The target is triosephosphate isomerase from Mycoplasma, and the binder is a nanobody; residues are numbered sequentially along each chain.

Target sequence: MASGKRIIGNLKMNFMRHELNYYFLELKKKFQNETPEHSLGLAVPYIYLEKTAEQLESAIQLLAQDVHHLEKGAYTSSISAPQLSSINVRSTLIGHSECRALGQTAEIISEKVRIAILNGFNVVYCCGKSPLTEIKKELFFINSANLDKLSIAFEPLSAIGSGSAMPPELVEKQLEEIKSLVMEMWGEPGRKVPLLYGGSVSKTNYKSFLALSTCDGILVGSASLNIDSLWEMAMNR

Starting nanobody, the first reference: QVQLQESGGGLVQAGGSLRLSCAASGSISDFFSAGWYRQAPGKQREFVAISSRRNIKYAGSVKGRFTISRDNAKNTVYLQMNSLEPEDTAVYYCNVNTNWFLYWGQGTQVTVSA

Folding the sequences together gives this model.
Amino acid sequence: MASGKRIIGNLKMNFMRHELNYYFLELKKKFQNETPEHSLGLAVPYIYLEKTAEQLESAIQLLAQDVHHLEKGAYTSSISAPQLSSINVRSTLIGHSECRALGQTAEIISEKVRIAILNGFNVVYCCGKSPLTEIKKELFFINSANLDKLSIAFEPLSAIGSGSAMPPELVEKQLEEIKSLVMEMWGEPGRKVPLLYGGSVSKTNYKSFLALSTCDGILVGSASLNIDSLWEMAMNR
Amino acid sequence: QVQLQESGGGLVQAGGSLRLSCAASGSISDFFSAGWYRQAPGKQREFVAISSRRNIKYAGSVKGRFTISRDNAKNTVYLQMNSLEPEDTAVYYCNVNTNWFLYWGQGTQVTVSA
């Protein structure tokens, strides 16, 4: 049985190099003094991933924030799964609402997930506008044998960046619907797919979400930029 | 689901050695990290050693005396403890961080007598 749940801090497009170095040094100090109850991951901008893989506290999972749907080629500005693997990064977010808002279609999201899983990546798949429709359309192709590489983060658009998280009882209902859907799609292996909530999660409300039996973790945006807030959530204070 | 079972604890005289084992159940073939922690009576749980995909680290108080290792074929993590001191007396817990979850074992008692 899991002893703690999953907390993923999504740094988004934040930090200059020196600010990020300070952030990691302070996290390292926290780990020297205490042991968190929950597991931590950080999704870090592409330009910092290689250095972060060398410097980040050993217990923290490192994720990319996106990945290209092809493995190589004439795709200037893009980063592929094999490139990320070459710097020991084998986890990524896919389908974040901010990526979708920049024009990533359901077909592109589906292919990103396919390619990432084929390359041995662990995928945090994000949905939120119409989560059941998005999941059906974008994930139906996944072989049940590869579901151990998948988790699903539900981030309702109304909650992202708003300062107002979805009420926990509504989150529970939505996560139950997602769980029913993945069980319909994949049977019992689908029941094991981790479900996360995101959207205006902070040190003041995170416990309400982690108390839900259907919620396996949280995806934290702006609150993760504050080291003390992130640490308080990891400690389950 | 991963279940962890620690073993190898017991009573030992100062200067002696013990080897702790942490056997993982289930079908997980890849650990992101595996670690050992300990808790003495009345104290908070403290870090002892960790083996991650990126590196291996030890608490200063055990460096040079303790060695963490893995046997991936047996899905087992070990802690070799040498030159034991009474201050090493504690319940020792292993944990395993998979890509999605953190799992803790139930602990094994280590008692070092003077």
């Amino acid at each position: 049985m899991a002893s703690g749940k999953r907390i993923i801090g999504n740094l988004k497009m934040n930090f200059m190099r020196h600010e990020l170095n300070y952030y990691f040094l302070e996290l390292k100090k926290k780990f020297q003094n205490e042991t968190p109850e929950h597991s931590l991951g950080l999704a870090v901008p592409y330009i910092y991933l290689e250095k972060t893989a060398e410097q980040l506290e050993s217990a923290i999972q490192l994720l990319a924030q996106d990945v290209h749907h092809l493995e190589k080629g004439a795709y200037t500005s893009s980063i592929s799964a094999p490139q990320l693997s070459s710097i020991n990064v084998r986890s990524t977010l896919i389908g974040h609402s901010e990526c979708r808002a920049l024009g990533q279609t359901a077909e592109i999201i589906s292919e990103k997930v396919r390619i990432a899983i084929l390359n041995g990546f662990n995928v945090v798949y994000c949905c939120g506008k119409s989560p059941l429709t998005e999941i059906k359309k974008e994930l139906f192709f996944i072989n049940s044998a590869n579901l151990d590489k998948l988790s699903i983060a539900f981030e309702p658009l109304s909650a992202i960046g708003s300062g107002s998280a979805m009420p926990p009882e509504l989150v529970e209902k939505q996560l139950e619907e997602i769980k029913s859907l993945v069980m319909e799609m994949w049977g019992e292996p689908g029941r094991k797919v981790p479900l996360l909530y995101g959207g205006s999660v902070s040190k003041t409300n995170y416990k309400s979400f982690l108390a839900l039996s259907t919620c396996d973790g949280i995806l934290v945006g702006s609150a993760s930029l504050n080291i003390d807030s992130l640490w308080e959530m990891a400690m389950n204070r | 689901q991963v279940q962890l079972q620690e073993s190898g604890g017991g009573l030992v005289q100062a200067g002696g050695s013990l080897r702790l084992s942490c056997a993982a159940s289930g079908s997980i073939s890849d650990f992101f990290s595996a670690g050992w922690y300990r808790q003495a009576p009345g104290k908070q749980r403290e870090f002892v050693a960790i083996s991650s995909r990126r590196n291996i680290k030890y608490a200063g108080s055990v460096k040079g005396r303790f060695t963490i290792s893995r046997d991936n074929a047996k899905n087992t993590v070990y802690l070799q403890m040498n030159s034991l001191e009474p201050e090493d007396t504690a319940v020792y817990y292993c944990n395993v961080n998979t890509n999605w979850f953190l799992y803790w074992g139930q602990g094994t008692q280590v008692t070092v007598s003077a």

Every structure and every change in binding described here comes from computer prediction, and none has been tested at the bench.

The first mutant carries N55D, a mutation in CDR2, the nanobody's second binding loop. It is predicted to be tolerated, neither improving nor weakening binding noticeably, so the reference keeps N55. In the reference, N55 hydrogen-bonds to S58, a residue in a target loop. D55 makes the same bond. The two side chains are nearly the same size and both are polar, which probably explains why the swap costs so little, even though D brings a negative charge.

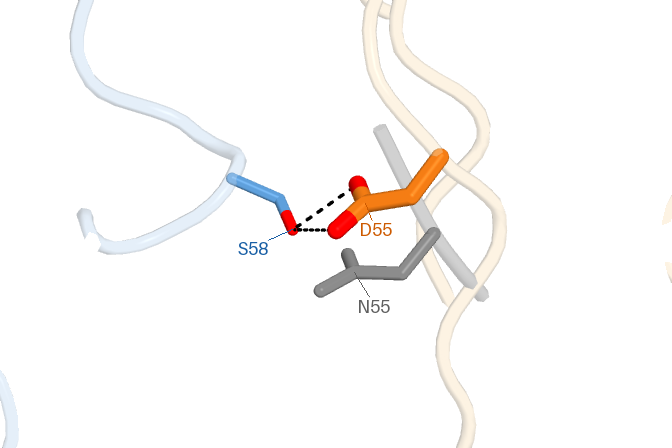
Close-up of N55D beside target residue S58, with the old side chain in gray, the new one in orange and the target in blue. Only one of the repeated predictions is pictured each time, with dashes for its possible hydrogen bonds; the text counts only contacts that most of the models share.

The next mutant combines three mutations: S52G and K57S in CDR2, and Y103F in CDR3, the third binding loop. Together they are predicted to be damaging, and the reference stands. In it, S52 rests against target S58, K57 sits near target K28, where two positive charges face each other, and Y103 lies against M1 and A2 at the start of the target chain. The mutant's interface is not predicted reliably enough to read new contacts. Losing the K57 charge might even have been expected to help, so the contacts don't show which mutation does the harm.

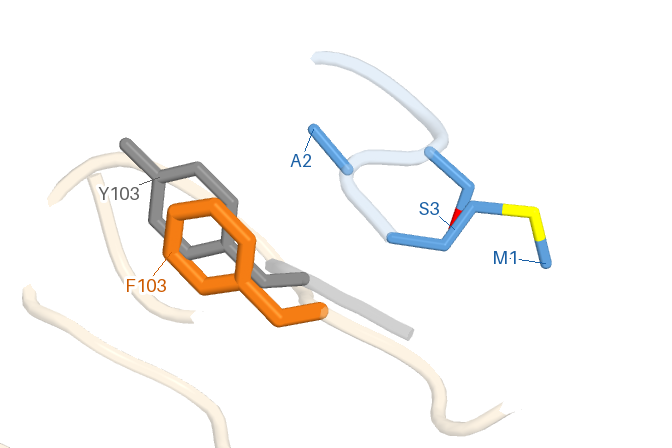
Close-up of Y103F, from the triple mutant, with target residues M1, A2 and S3.

L102K replaces a greasy CDR3 residue with a long, positively charged one. On this reference it is predicted to be damaging, so L102 stays. L102 joins the target through its backbone, which hydrogen-bonds to the backbone of S3 and G4 near the target's first residues. Any amino acid except proline could in principle make such bonds, so their presence in the reference doesn't explain why K should be worse. The mutant's own interface is too uncertain to settle the matter.

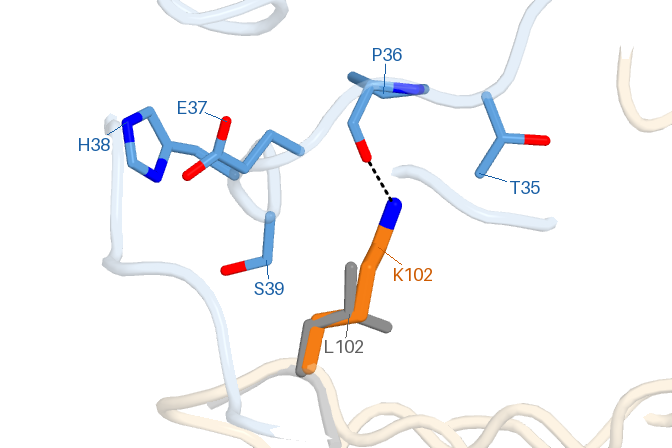
Close-up of L102K with target residues T35, P36, E37, H38 and S39.

In CDR1, the first binding loop, F32H exchanges one aromatic ring for a smaller, more polar one. The mutation is predicted to be tolerated, and the reference keeps F32. F32 lies against target residues A59, I60 and Q61. H32 still contacts I60 and Q61 but gives up A59, while its side chain gains hydrogen bonds to the backbone of S58 and I60. The likely reading is a fair trade: some nonpolar contact is lost, and polar contact makes up for it.

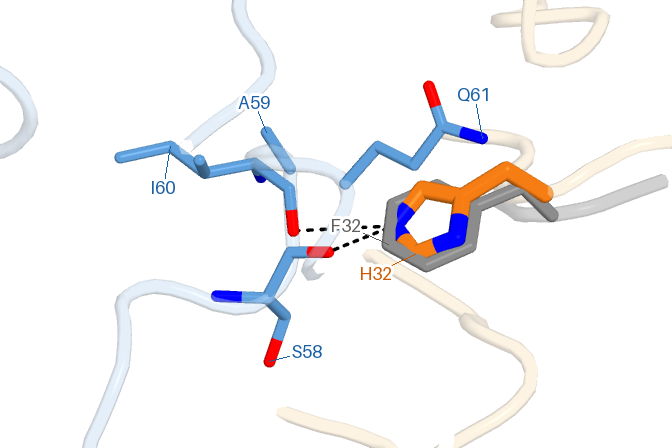
Close-up of F32H with target residues S58, A59, I60 and Q61.

R54Y removes a positive charge from CDR2 and puts an aromatic ring in its place. This mutant is predicted to be severely damaging, and R54 remains in the reference. The R54 side chain hydrogen-bonds to the backbone of four target residues, A53, L56, E57 and I60, and also lies against A53 and L56. No dependable interface is predicted for Y54. Tyrosine has a single hydroxyl group for hydrogen bonding, so it probably cannot replace so many bonds at once.

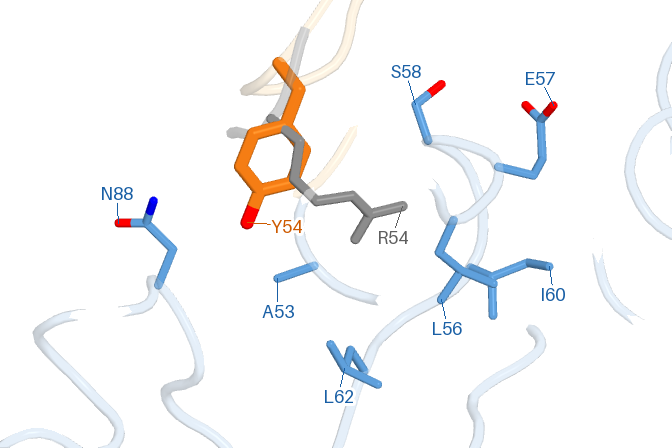
Close-up of R54Y with target residues A53, L56, E57, S58, I60, L62 and N88.

One position earlier in the same loop, R53I swaps a charged side chain for a greasy one. It is predicted to be advantageous, and the mutant becomes the new reference, so I53 is carried forward. R53 has no lasting contact with the target, and I53 gains only a light touch on N88, in a target loop. Such a small change in contact doesn't account for the improvement. One possibility is that the exposed charge of R53 was doing nothing useful here.

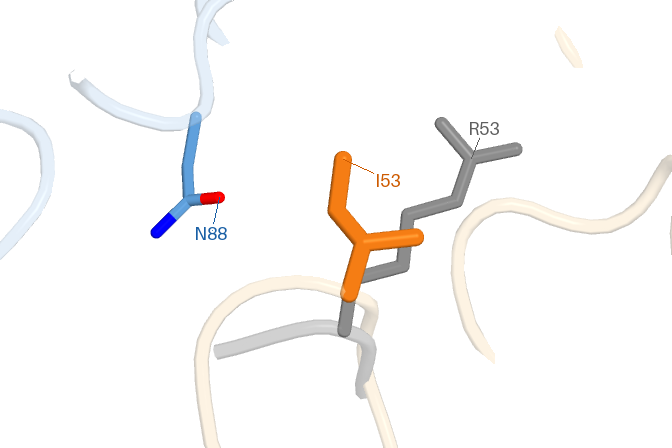
Close-up of R53I with target residue N88.

L102K now comes up again, this time on the reference with I53. Here it is predicted to be tolerated, and the reference still keeps L102. In this reference the L102 backbone pairs with that of target G4, and its side chain rests on S39, in a target strand. K102 pairs with the backbone of S3 instead, and its side chain hydrogen-bonds to the backbone of P36. Elsewhere, binder N99 gains a bond to Q61 while N97 loses one to the backbone of A59. Gains and losses seem to balance, and the effect of K102 evidently depends on the rest of the binder.

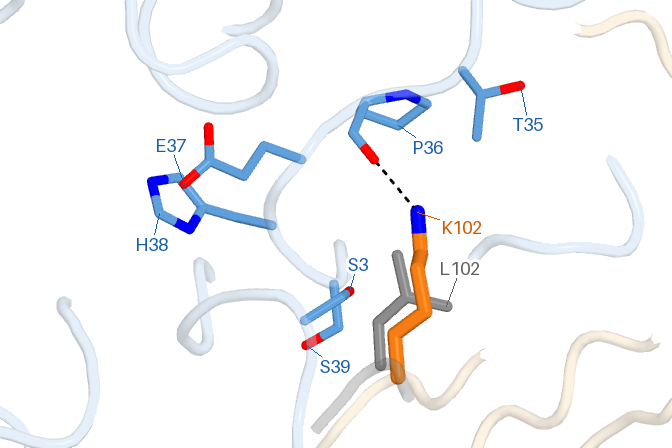
Close-up of L102K, on the reference with I53, with target residues S3, T35, P36, E37, H38 and S39.

Another triple mutant brings together S33Y in CDR1, R54E in CDR2 and L102M in CDR3. The set is predicted to be severely damaging, so none of it is kept. In the reference, S33 makes slight contact with target S58, R54 holds its hydrogen bonds to the backbone of A53, L56, E57 and I60, and L102 sits by G4 and S39. The mutant's contacts cannot be read with any confidence. Reversing the charge at R54 is a plausible contributor, since R54Y alone also fares very badly, but this mutant cannot separate the three effects.

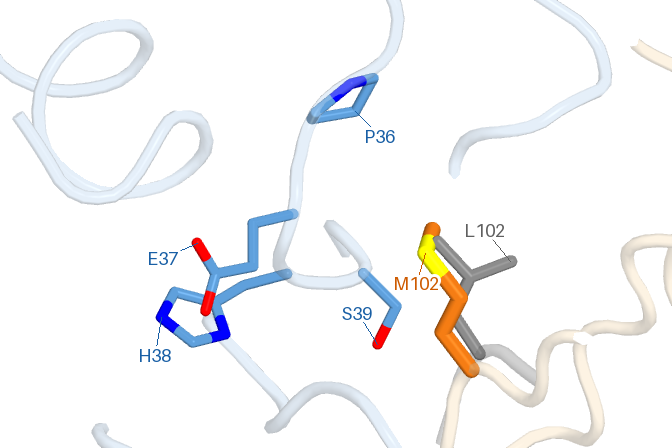
Close-up of L102M, from the triple mutant, with target residues P36, E37, H38 and S39.

D30N, in CDR1, takes away a negative charge while barely changing the side chain's size. It is predicted to be tolerated, and D30 stays in the reference. D30 sits close to D148, a negatively charged residue in a target helix, and like charges repel. N30 hydrogen-bonds to D148 instead. That looks like an improvement at this spot, but N97 and N99 each lose a hydrogen bond to the target, at the A59 backbone and at N122, which may cancel the benefit.

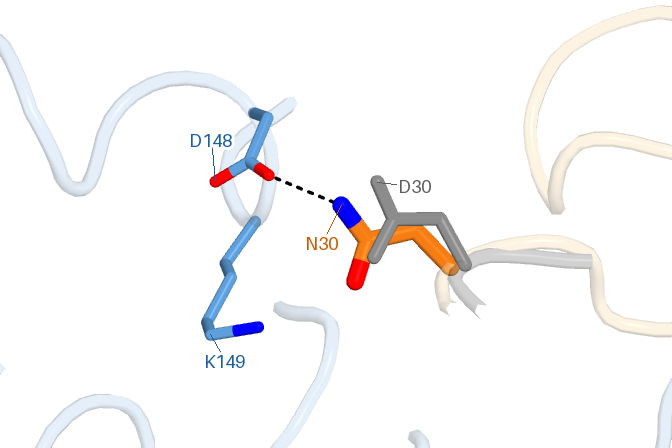
Close-up of D30N with target residues D148 and K149.

At position 55, N55S tries a shorter polar side chain. It is predicted to be damaging, and the reference keeps N55. Like N55, S55 hydrogen-bonds to target S58, so the listed contact doesn't explain the loss. Serine is smaller than N or D, and may fill this part of the interface less well.

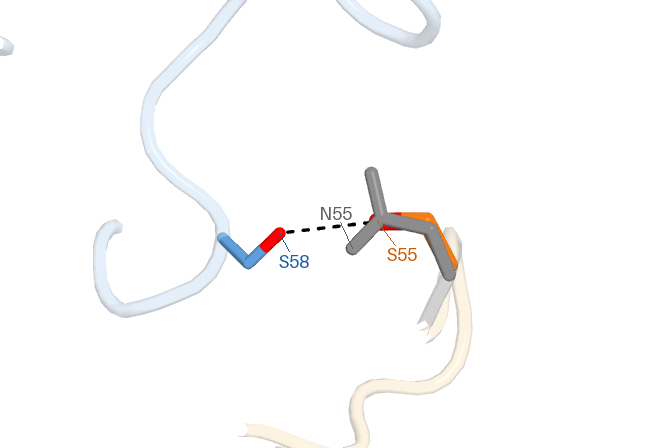
Close-up of N55S with target residue S58.

F101L, near the tip of CDR3, trades an aromatic ring for a smaller, branched greasy side chain. The mutant is predicted to be severely damaging, and F101 stays. In the reference, F101 lies against target residues P194 and D216. No trustworthy arrangement is predicted for L101, so the contacts give no firm reason for the loss.

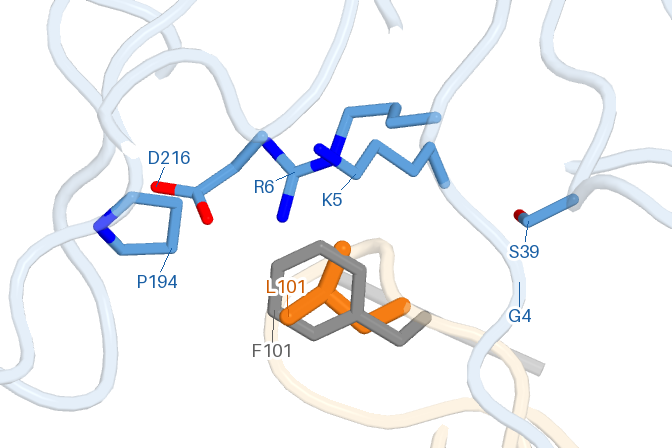
Close-up of F101L with target residues G4, K5, R6, S39, P194 and D216.

The next mutant combines D30N, N55D and L102K. Together they are predicted to be advantageous, and all three are carried forward in a new reference. D55 keeps the hydrogen bond to target S58. K102 pairs with the backbone of S3, rests on S39 and hydrogen-bonds through its side chain to the backbone of P36. N30 has no lasting contact here, though the like charge facing D148 is gone. Each mutation was merely tolerated when tried alone, N55D on the starting design and the other two on the reference with I53, so the gain belongs to the set and not to any one member.

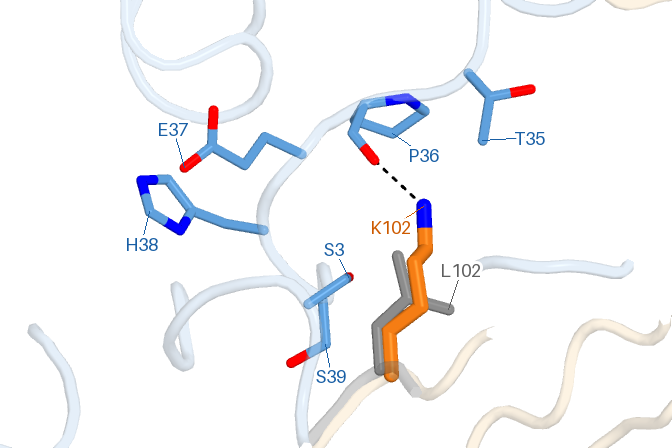
Close-up of L102K, from the combined mutant, with target residues S3, T35, P36, E37, H38 and S39.

R54Q keeps a polar side chain at position 54 but makes it shorter and uncharged. It is predicted to be severely damaging, and R54 stays. Where R54 hydrogen-bonds to the backbone of A53, L56, E57 and I60, Q54 keeps only its contact with A53. Polarity alone does not seem to be enough; the length and charge of R probably both matter.

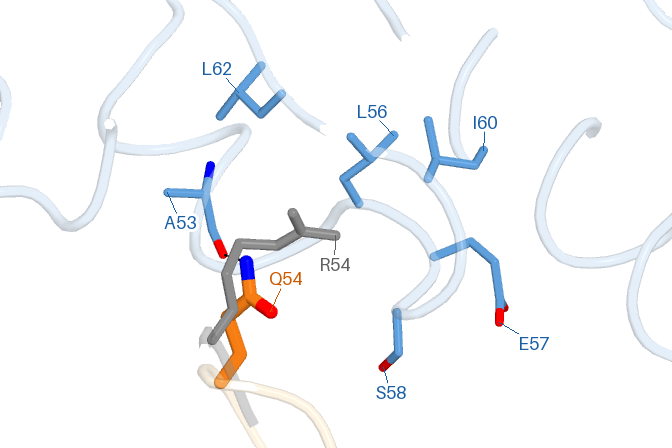
Close-up of R54Q with target residues A53, L56, E57, S58, I60 and L62.

F101G strips the large ring from CDR3 and leaves no side chain at all. It is predicted to be strongly advantageous, and the mutant becomes the new reference with G101. F101 contacts A2, K5, R6, P194 and D216 on the target; G101 only grazes G4, K5, R6 and S39. The gains lie elsewhere: N30 now hydrogen-bonds to N122 through its backbone and to D148 through its side chain, and I53 rests on R90. F32, in exchange, loses contact with A59 and I60. Removing the bulk may let the rest of the binder settle more closely.

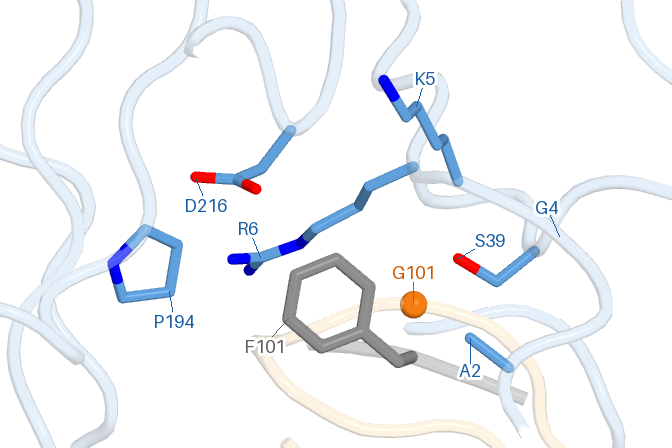
Close-up of F101G with target residues A2, G4, K5, R6, S39, P194 and D216.

G101A adds back a single methyl group, the smallest step up from glycine. It is predicted to be damaging, so G101 stays. A101 touches only G4 and R6, and lightly. The N30 backbone loses its hydrogen bond to N122, and N99 loses its side-chain bond to R6. Even this little bulk, or the flexibility lost with glycine, may disturb the neighboring contacts.

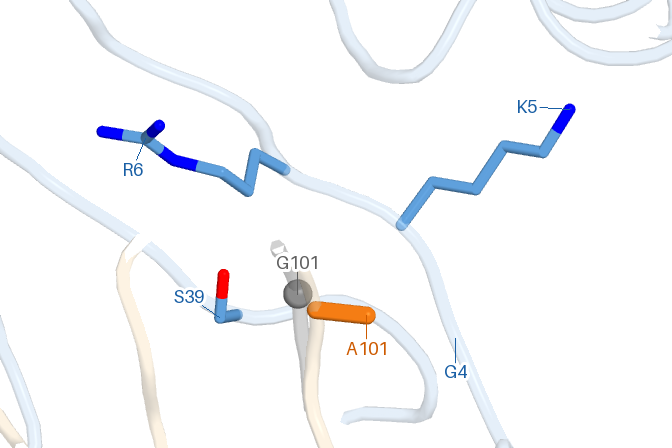
Close-up of G101A with target residues G4, K5, R6 and S39.

I53R puts the starting design's arginine back at position 53, now in a much-changed binder. It is predicted to be tolerated, and the reference keeps I53. I53 rests on target R90. R53 does too, although that brings two positive charges together, and it also hydrogen-bonds to N122 and to the backbone of G120. The new bonds probably offset the repulsion.

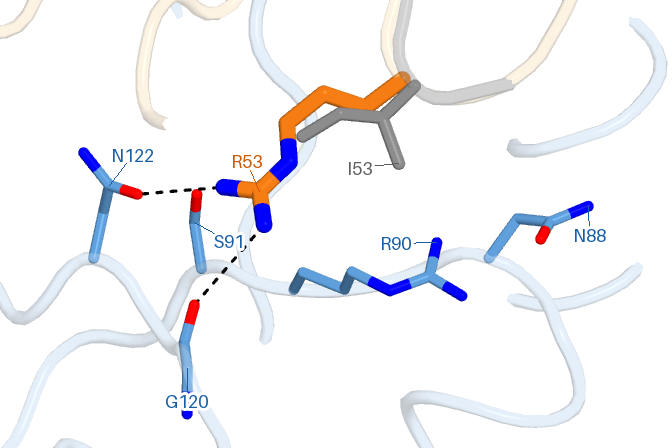
Close-up of I53R with target residues N88, R90, S91, G120 and N122.

The best design overall is therefore the reference with N30, I53, D55, G101 and K102, predicted to bind far better than the starting nanobody.

Final nanobody: QVQLQESGGGLVQAGGSLRLSCAASGSISNFFSAGWYRQAPGKQREFVAISSIRDIKYAGSVKGRFTISRDNAKNTVYLQMNSLEPEDTAVYYCNVNTNWGKYWGQGTQVTVSA

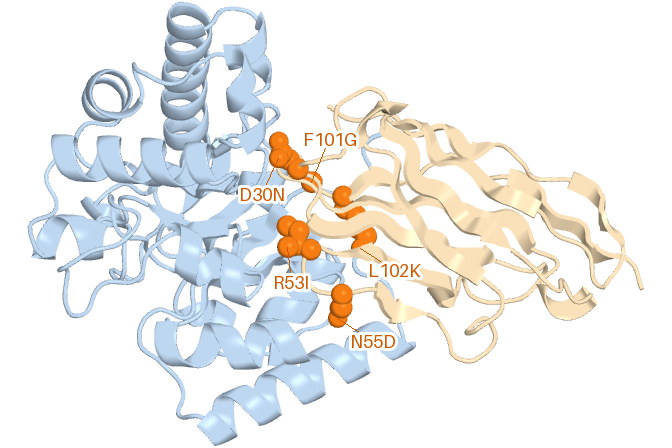
The whole final complex, with the target in pale blue, the binder in pale orange and the side chains that differ from the start as orange spheres.

What, then, do the predictions favor in a binder for this site? Above all, they favor arginine at position 54, where its long, charged side chain reaches the backbone of A53, L56, E57 and I60. Y and Q each fail badly there, and E fails as part of a set. Next to it, position 55 suits N or D, which bond to S58; S makes that bond too, yet fares worse.

At position 101 the predictions favor glycine. Even alanine is worse, so bulk is best avoided here, although L also does far worse than F in an earlier reference, which shows that size is not the whole story. Position 102 accepts lysine only in some backgrounds: it is harmful in the starting design, tolerated once I53 is present, and part of a favorable set later. Its side chain can reach the backbone of P36.

Near D148, an uncharged polar residue such as N at position 30 is a sensible choice, because it removes a like charge and can hydrogen-bond, though alone it brings no predicted gain. Position 32 takes either F or H. Position 53 favors I over R at first, but accepts both in the final design. The roles of S33, S52, K57 and Y103 remain open, since they change only in groups. W100 and W104 are never varied; in the final model they sit against D148 and P194, and against S3 and T35, so keeping them is the cautious choice.